The starting design is a 122-residue nanobody that sits against a PH domain-containing protein from Pseudomonadota, covering a site made of strands and loops. All structures and binding outcomes described here are computed predictions, and none comes from an assay.

Target sequence: MEKPLIVTLEAAFAGFTFLPWFAWASNSLNPKLILHADHVEYRVLRTRTRPYGEIARVDYRKAPGTENVVLEFHGAKTTFIANTGLVRRAREAITLLHQQGCPLSERAQALLLPSGP

Starting nanobody, numbered sequentially rather than by an antibody scheme: DVQLVESGGGLVQPGGSLRLSCAASGRTSSTNAMGWFRQAPGKEREFIGAISLVIGTTYYALSEKGRFTISRDNSKNTLYLQMNSLRPEDTAVYYCAAFELLEDEDSYISYWGQGTLVTVSS

Here is the predicted structure of the unmutated complex.
Amino acid sequence: MEKPLIVTLEAAFAGFTFLPWFAWASNSLNPKLILHADHVEYRVLRTRTRPYGEIARVDYRKAPGTENVVLEFHGAKTTFIANTGLVRRAREAITLLHQQGCPLSERAQALLLPSGP
Amino acid sequence: DVQLVESGGGLVQPGGSLRLSCAASGRTSSTNAMGWFRQAPGKEREFIGAISLVIGTTYYALSEKGRFTISRDNSKNTLYLQMNSLRPEDTAVYYCAAFELLEDEDSYISYWGQGTLVTVSS
């Protein structure tokens, strides 16, 4: 990958690893998710960077009005949650994360499959 | 730094209702979320639901959706759990918890109350 993928976000959130559907900090003003060649750059409160190898799992969560990409990190008790607003944005991000070797949840894998019956 | 005291537990018939309270005191301004958990004898502690004190959203474990409601009195630093349609399986010690995000955003401090016993029995 020559250029970073800048993922358009409606908002970003911090969550708890043990509460996968719960968000407790948010940023709708200047959220960030940028997928670089060898690392991810993201922001809820502060800009953070991590190598793709630190990502323990990528999940996908849909709720009314939201299309969320979730990053869980090795050794962290909190999660990064990116509301992309559109399923195509979430799919694009998850596709790239998968290509970088990040483990995917069942929901994230399902998003990359062709539509079923 | 934060003290949590649950109350409102007791004996209730199957099908009944009960409202638990959790009074928070001390340095509560740094708390980012609060939640309810329970532990039945011989089982692991189970998550019931939580509320963000920052953005106001609530979340419930799927098994409890529709029967339990979390609410908060912002002026009193009190969290509530309304439990309806109670079943014998709901018998447990119910715990209130509060969570403070650490500066590195990777970790949090958790504070726990002593718990309040709810017994659902004929």
């Amino acid at each position: 990958m020559e250029k970073p993928l800048i993922v358009t976000l409606e908002a970003a959130f911090a969550g708890f690893t043990f509460l996968p559907w719960f968000a407790w900090a948010s940023n709708s003003l200047n959220p960030k998710l940028i997928l670089h060649a060898d690392h991810v750059e993201y922001r809820v409160l502060r800009t953070r960077t991590r190598p793709y190898g630190e990502i323990a799992r990528v999940d996908y969560r849909k709720a009314p009005g939201t299309e969320n990409v979730v990053l869980e990190f090795h050794g962290a008790k909190t999660t990064f949650i990116a509301n992309t607003g559109l399923v195509r944005r979430a799919r694009e991000a998850i596709t790239l994360l998968h290509q970088q070797g990040c483990p995917l949840s069942e929901r994230a894998q399902a998003l990359l499959l062709p539509s079923g019956p | 730094d934060v003290q949590l005291v649950e109350s409102g537990g007791g004996l209730v018939q199957p099908g009944g209702s009960l409202r638990l309270s959790c009074a928070a005191s001390g340095r509560t301004s740094s708390t980012n979320a609060m939640g309810w958990f329970r532990q039945a004898p011989g089982k692991e502690r189970e998550f019931i639901g939580a509320i963000s004190l920052v953005i106001g959203t609530t979340y419930y474990a799927l098994s409890e959706k529709g029967r339990f409601t979390i609410s908060r009195d912002n002026s009193k630093n009190t969290l509530y759990l309304q439990m309806n349609s109670l079943r014998p399986e709901d018998t447990a010690v119910y715990y209130c918890a509060a969570f403070e995000l650490l500066e590195d955003e990777d970790s949090y401090i958790s504070y726990w109350g002593q718990g309040t016993l709810v017994t659902v029995s004929s």

One part of the site is hydrophobic, formed largely by target F16, F18, L19, W21, F22 and W24. The binder covers it with N32 and A33 of CDR1, A50, S52 and Y59 of CDR2, F99, L101 and Y108 of CDR3, and framework residues F37 and F47. The other part is basic: in CDR3, E105 forms a salt bridge with target R46, and D106 pairs with target R48 and R50. Each round modifies the parent sequence, meaning the best design so far, and is compared with it.

In round 1, the V54→L variant is predicted to bind better. Valine at this CDR2 position only grazes target W24, whereas leucine lies against target A25 and L45, and neighbouring binder I55 gains contact with target W24 and A25. The longer hydrophobic side chain probably helps CDR2 meet the surface, although CDR3 gives up a hydrogen bond to target R46 and a contact with target L45. The substitution is carried forward.

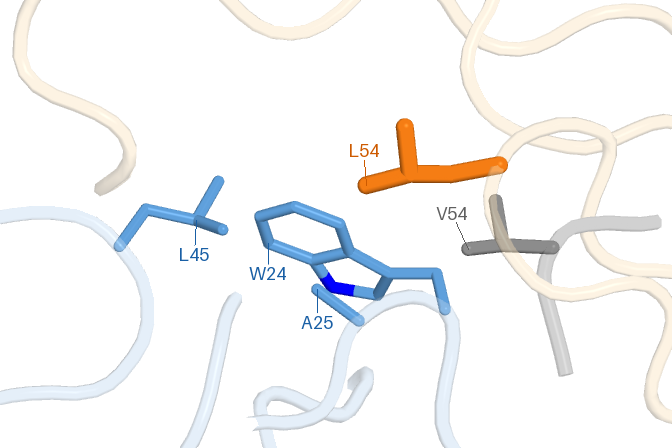
V54→L beside target W24, A25 and L45, with the old side chain in gray, the new one in orange and target residues in blue. Only one of the repeated predictions is pictured each time, with dashes for its possible hydrogen bonds; only those that persist from model to model count as bonds in the text.

Round 2 tests S52→D/E105→D and gives a large loss in predicted affinity. In the parent sequence, S52 rests on target F22 and W24 and hydrogen-bonds to the W24 backbone, while E105 pairs with target R46. The variant cannot be placed reliably on the target. A charge against the aromatic patch or a shorter reach toward the arginine could each be responsible.

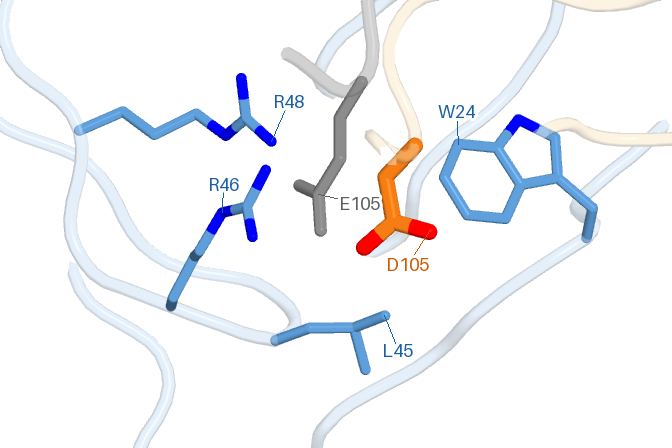
E105→D with target W24, L45, R46 and R48.

In round 3, Y59→L/E103→P boosts computed affinity. Leucine in CDR2 keeps the tyrosine's contacts with target W21 and F22 and adds target L19. Proline in CDR3, like the glutamate before it, hardly meets target R46. Better hydrophobic fit or a stiffer loop may explain the gain, but neither substitution is tested alone. Both enter the parent sequence.

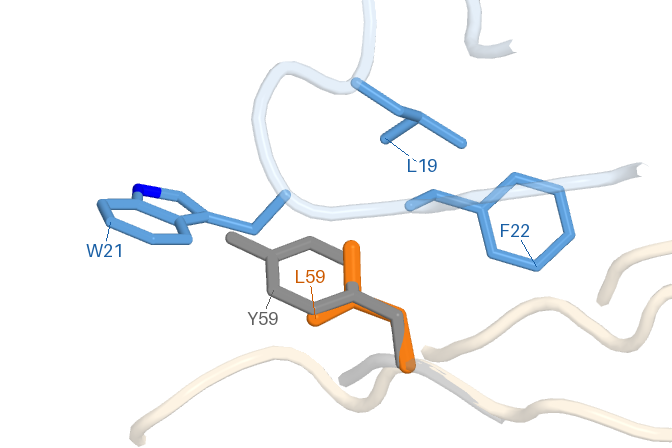
Y59→L with target L19, W21 and F22.

With Y108→Q in round 4, the modelled strength of binding shrinks sharply. The CDR3 tyrosine spans target F16, F18 and K77, while glutamine retains only F16. Binder L101 also loses target F16. A flexible polar side chain appears to be a poor replacement for a broad ring against these phenylalanines.

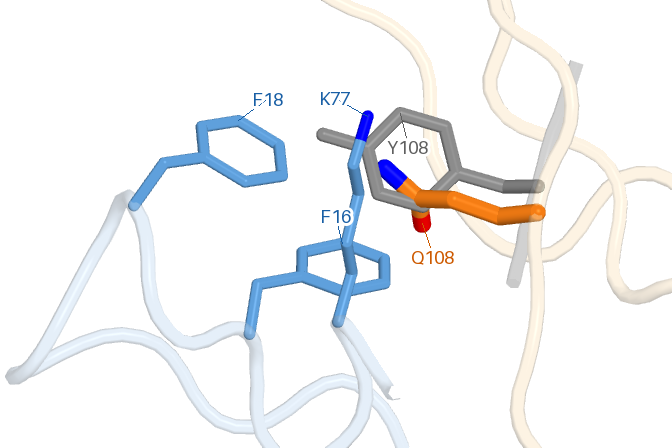
Y108→Q with target F16, F18 and K77.

Round 5 introduces D106→H, and predicted binding deteriorates relative to the parent sequence. Histidine preserves the CDR3 backbone hydrogen bonds with target K77 and T78, but trades the salt bridges to target R48 and R50 for a hydrogen bond and packing with R50 alone. Binder E105 picks up a salt bridge to target R48, which apparently does not compensate.

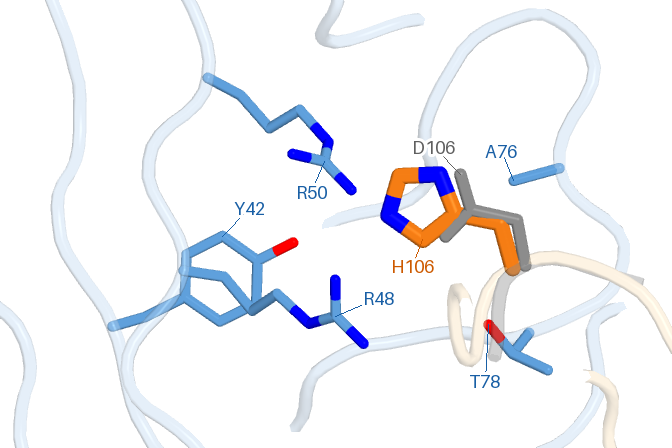
D106→H with target Y42, R48, R50, A76 and T78.

The L59→F/Y108→D variant of round 6 is expected to bind far worse. No dependable pose emerges, so the fate of the leucine's contacts with target L19, W21 and F22 is unknown. Replacing the tyrosine ring with a charge beside target F16 and F18 is a plausible cause, in line with round 4, although the new phenylalanine may contribute.

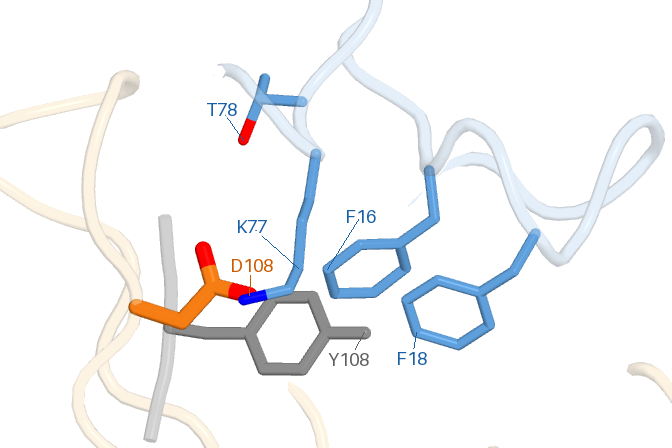
Y108→D with target F16, F18, K77 and T78.

In round 7, A50→V yields essentially no change in predicted affinity. Valine keeps this CDR2 position against target F22 and also reaches target L19. There seems to be room for a slightly larger side chain but no clear benefit, and the parent sequence keeps alanine.

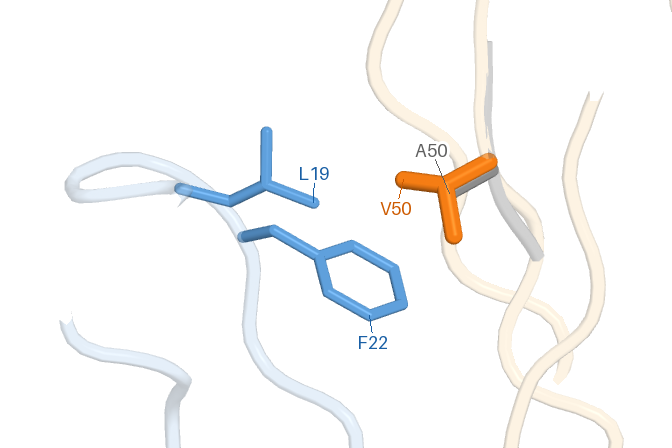
A50→V with target L19 and F22.

The I51→D substitution in round 8 severely compromises computed affinity. Either residue only brushes target F22, yet binder A33 loses target F16, binder L59 loses target L19, and binder T57 loses its hydrogen bond to the target A23 backbone. This isoleucine normally faces the nanobody core, so a charge here may unsettle CDR2 and its surroundings.

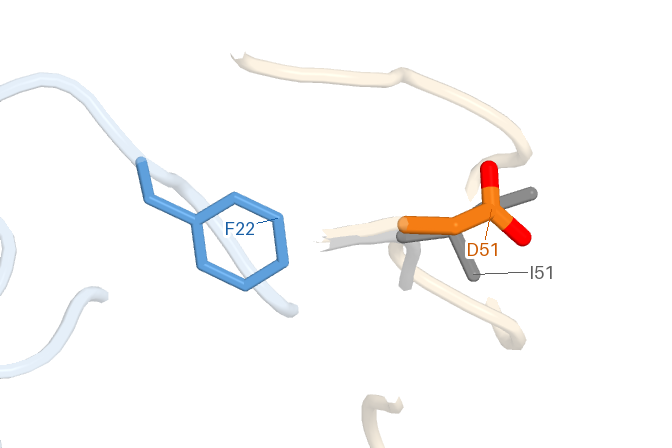
I51→D with target F22.

For S110→D in round 9, the modelled strength of binding stays about the same. Neither residue at this CDR3 position makes lasting contact with the target, which probably explains why the charge is tolerated. Binder L54 loses target L45 at no evident cost. The substitution is not retained.

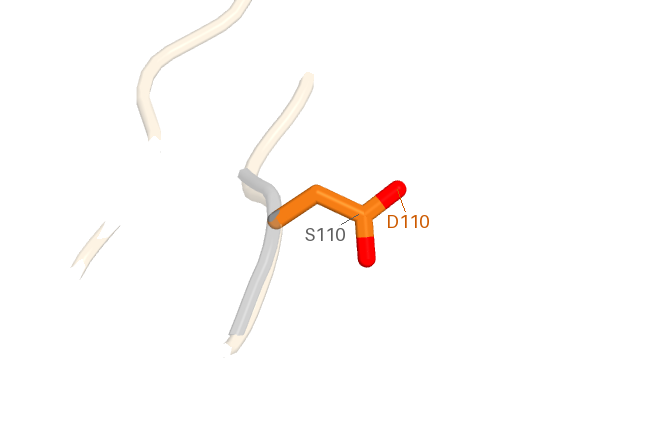
S110→D, with no target residue close enough to be drawn.

Round 10 makes I55→R, and predicted binding deteriorates greatly. The CDR2 isoleucine sits on target W24 and A25. Arginine keeps both, extends to target F13 and S26, and hydrogen-bonds to S26 and the target A23 backbone. However, binder T57 loses its own bond to that backbone, and binder L101 loses target F16. The cost of partly burying a flexible, charged side chain may outweigh the added contacts.

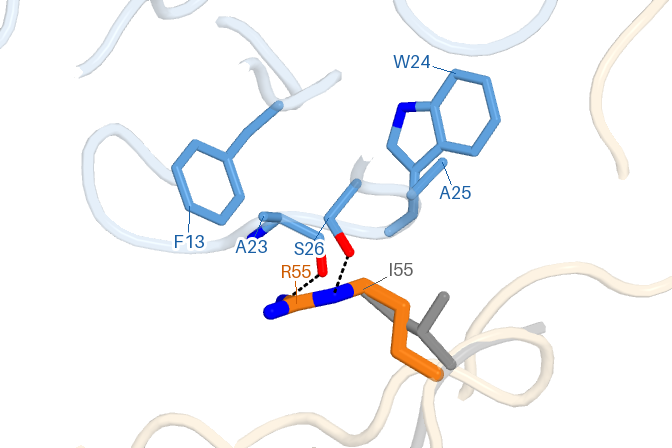
I55→R with target F13, A23, W24, A25 and S26.

In round 11, the N32→A variant is predicted to bind better. The CDR1 asparagine makes only glancing contact with target W24 in the parent sequence, whereas alanine settles against it. Binder L54 shifts from target A25 and L45 onto W24 as well, and binder D106 gains a backbone hydrogen bond to target T78. A small nonpolar residue may let the loops close around the tryptophan. The substitution is carried forward.

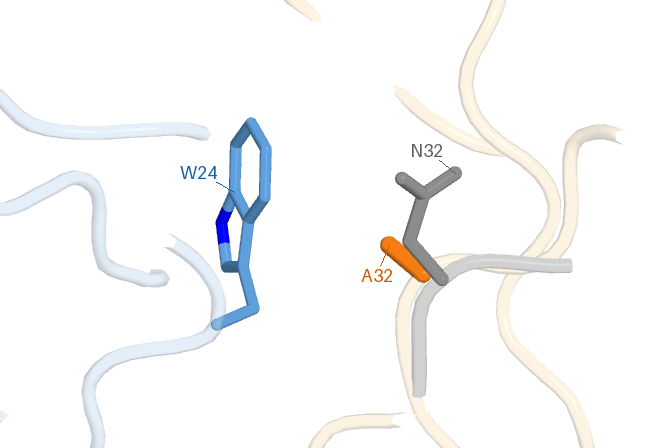
N32→A with target W24.

Round 12 tests A33→F and gives a large loss in computed affinity. Phenylalanine retains the CDR1 alanine's contacts with target F16 and F22 and adds target F18, while binder D106 loses its recently gained bond to target T78. The contacts alone hardly explain so large a drop, but the ring may crowd a space suited to a methyl group.

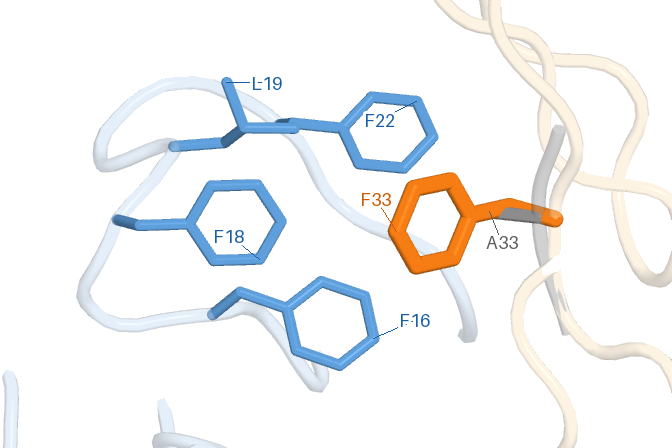
A33→F with target F16, F18, L19 and F22.

In round 13, A32→N/I55→F strongly compromises predicted affinity. Asparagine still touches target W24, but phenylalanine lies on target A25 and S26, giving up the isoleucine's contact with W24. Binder S52 and L54 also stop packing against the tryptophan, and binder T57 loses its bond to target A23. Since the pair also reverses the favourable substitution of round 11, the phenylalanine's share of the loss is uncertain.

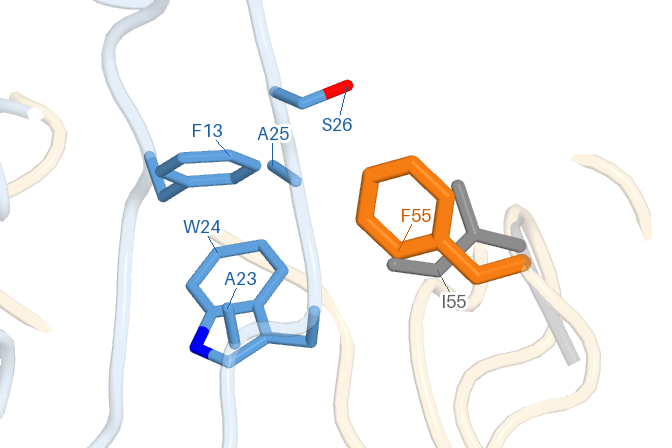
I55→F with target F13, A23, W24, A25 and S26, the old binder laid onto the new pose.

With F99→Y/S107→G in round 14, the expected strength of binding persists at about the same level. In CDR3, tyrosine covers target F16 and F18 as phenylalanine does, while glycine largely gives up the serine's contact with target K77. Keeping the aromatic ring probably preserves the packing that matters. Neither substitution is kept.

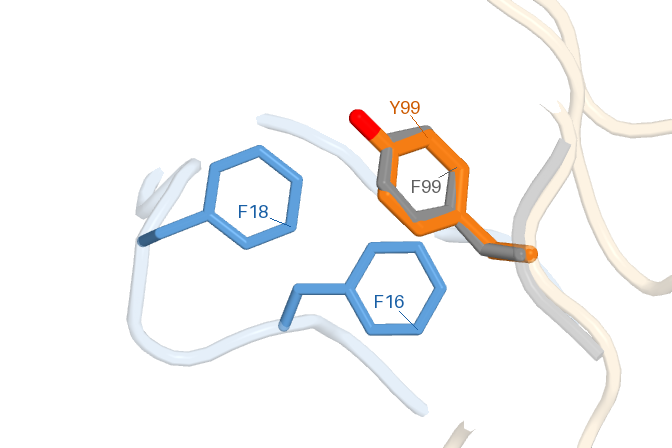
F99→Y with target F16 and F18.

Round 15 introduces L54→F, and modelled binding is about unchanged. Both side chains rest on target W24, suggesting that leucine already supplies the reach and hydrophobic surface this position can use. The parent sequence keeps leucine.

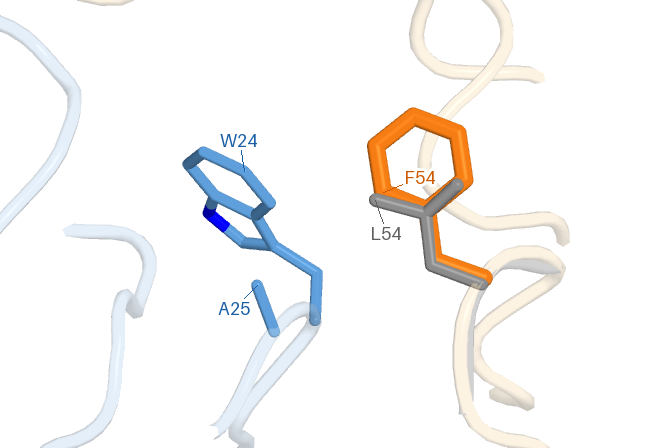
L54→F with target W24 and A25.

The S52→Y variant of round 16 is predicted to bind far worse. Serine fits against target W24 and hydrogen-bonds to its backbone, whereas the tyrosine variant has no trustworthy pose. The bulky ring probably cannot fit where the small hydroxyl sits. Round 2 is consistent with a sensitive position, though only this round isolates it.

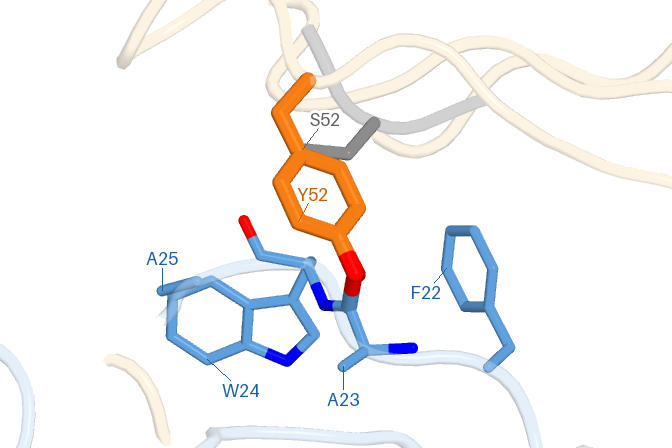
S52→Y with target F22, A23, W24 and A25.

In round 17, T57→S brings no appreciable change in computed affinity. Both CDR2 residues hydrogen-bond to the target A23 backbone, so the threonine methyl appears dispensable. The parent sequence stays as it is.

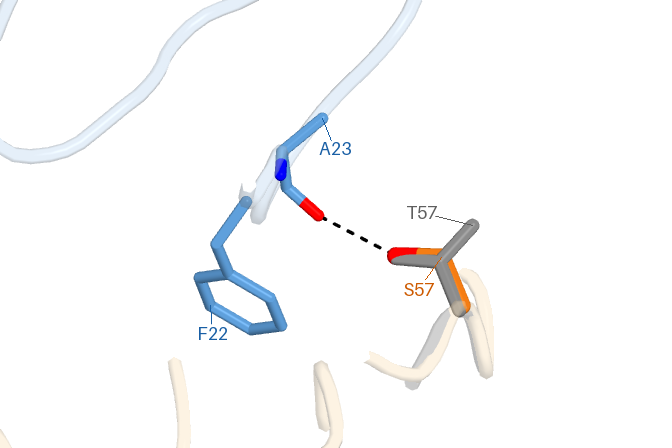
T57→S with target F22 and A23.

The D106→N substitution in round 18 leaves predicted affinity about the same. Asparagine replaces the salt bridges to target R48 and R50 with hydrogen bonds to both, and keeps the backbone bonds with target K77 and T78. Taken with the histidine result, this suggests that compact shape and engagement of both arginines matter more than formal charge. Aspartate is retained.

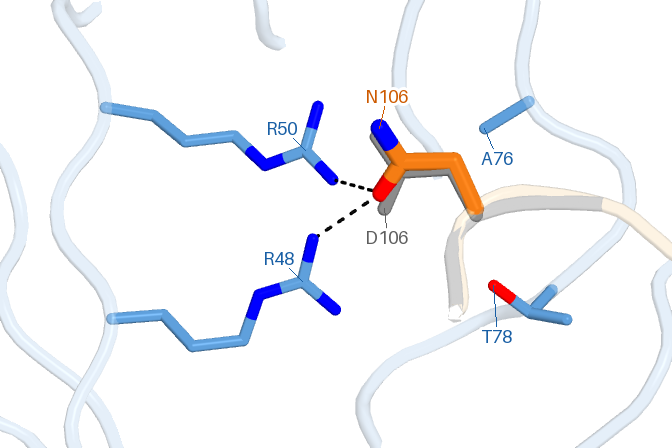
D106→N with target R48, R50, A76 and T78.

The best design overall is the round 11 variant, N32→A/V54→L/Y59→L/E103→P. It is predicted to bind far better than the starting design, and its interface is modelled with confidence.

Final sequence: DVQLVESGGGLVQPGGSLRLSCAASGRTSSTAAMGWFRQAPGKEREFIGAISLLIGTTLYALSEKGRFTISRDNSKNTLYLQMNSLRPEDTAVYYCAAFELLPDEDSYISYWGQGTLVTVSS

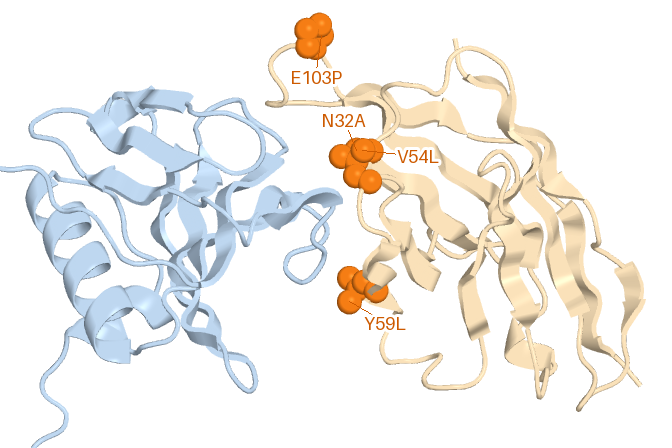
The whole final complex, with the target in pale blue, the binder in pale orange and the side chains that differ from the start as orange spheres.

Against this target, the predictions favour close, uncharged packing over the aromatic patch. Binder A32, L54 and I55 gather around target W24, with phenylalanine also acceptable at 54, while binder L59 spans target L19, W21 and F22. Target F16 and F18 suit aromatic partners, namely tyrosine at binder position 108 and phenylalanine or tyrosine at 99. Small hydroxyl residues, serine at 52 and threonine or serine at 57, bond to the target backbone. On the basic side, the favoured design pairs E105 with target R46, and either aspartate or asparagine at 106 engages target R48 and R50.

The predictions argue against large rings at binder positions 33 and 52, aspartate at 51, arginine at 55, histidine at 106 and loss of the ring at 108. They favour side chains that fit the available space and preserve their neighbours' hydrogen bonds over those that simply touch more of the target.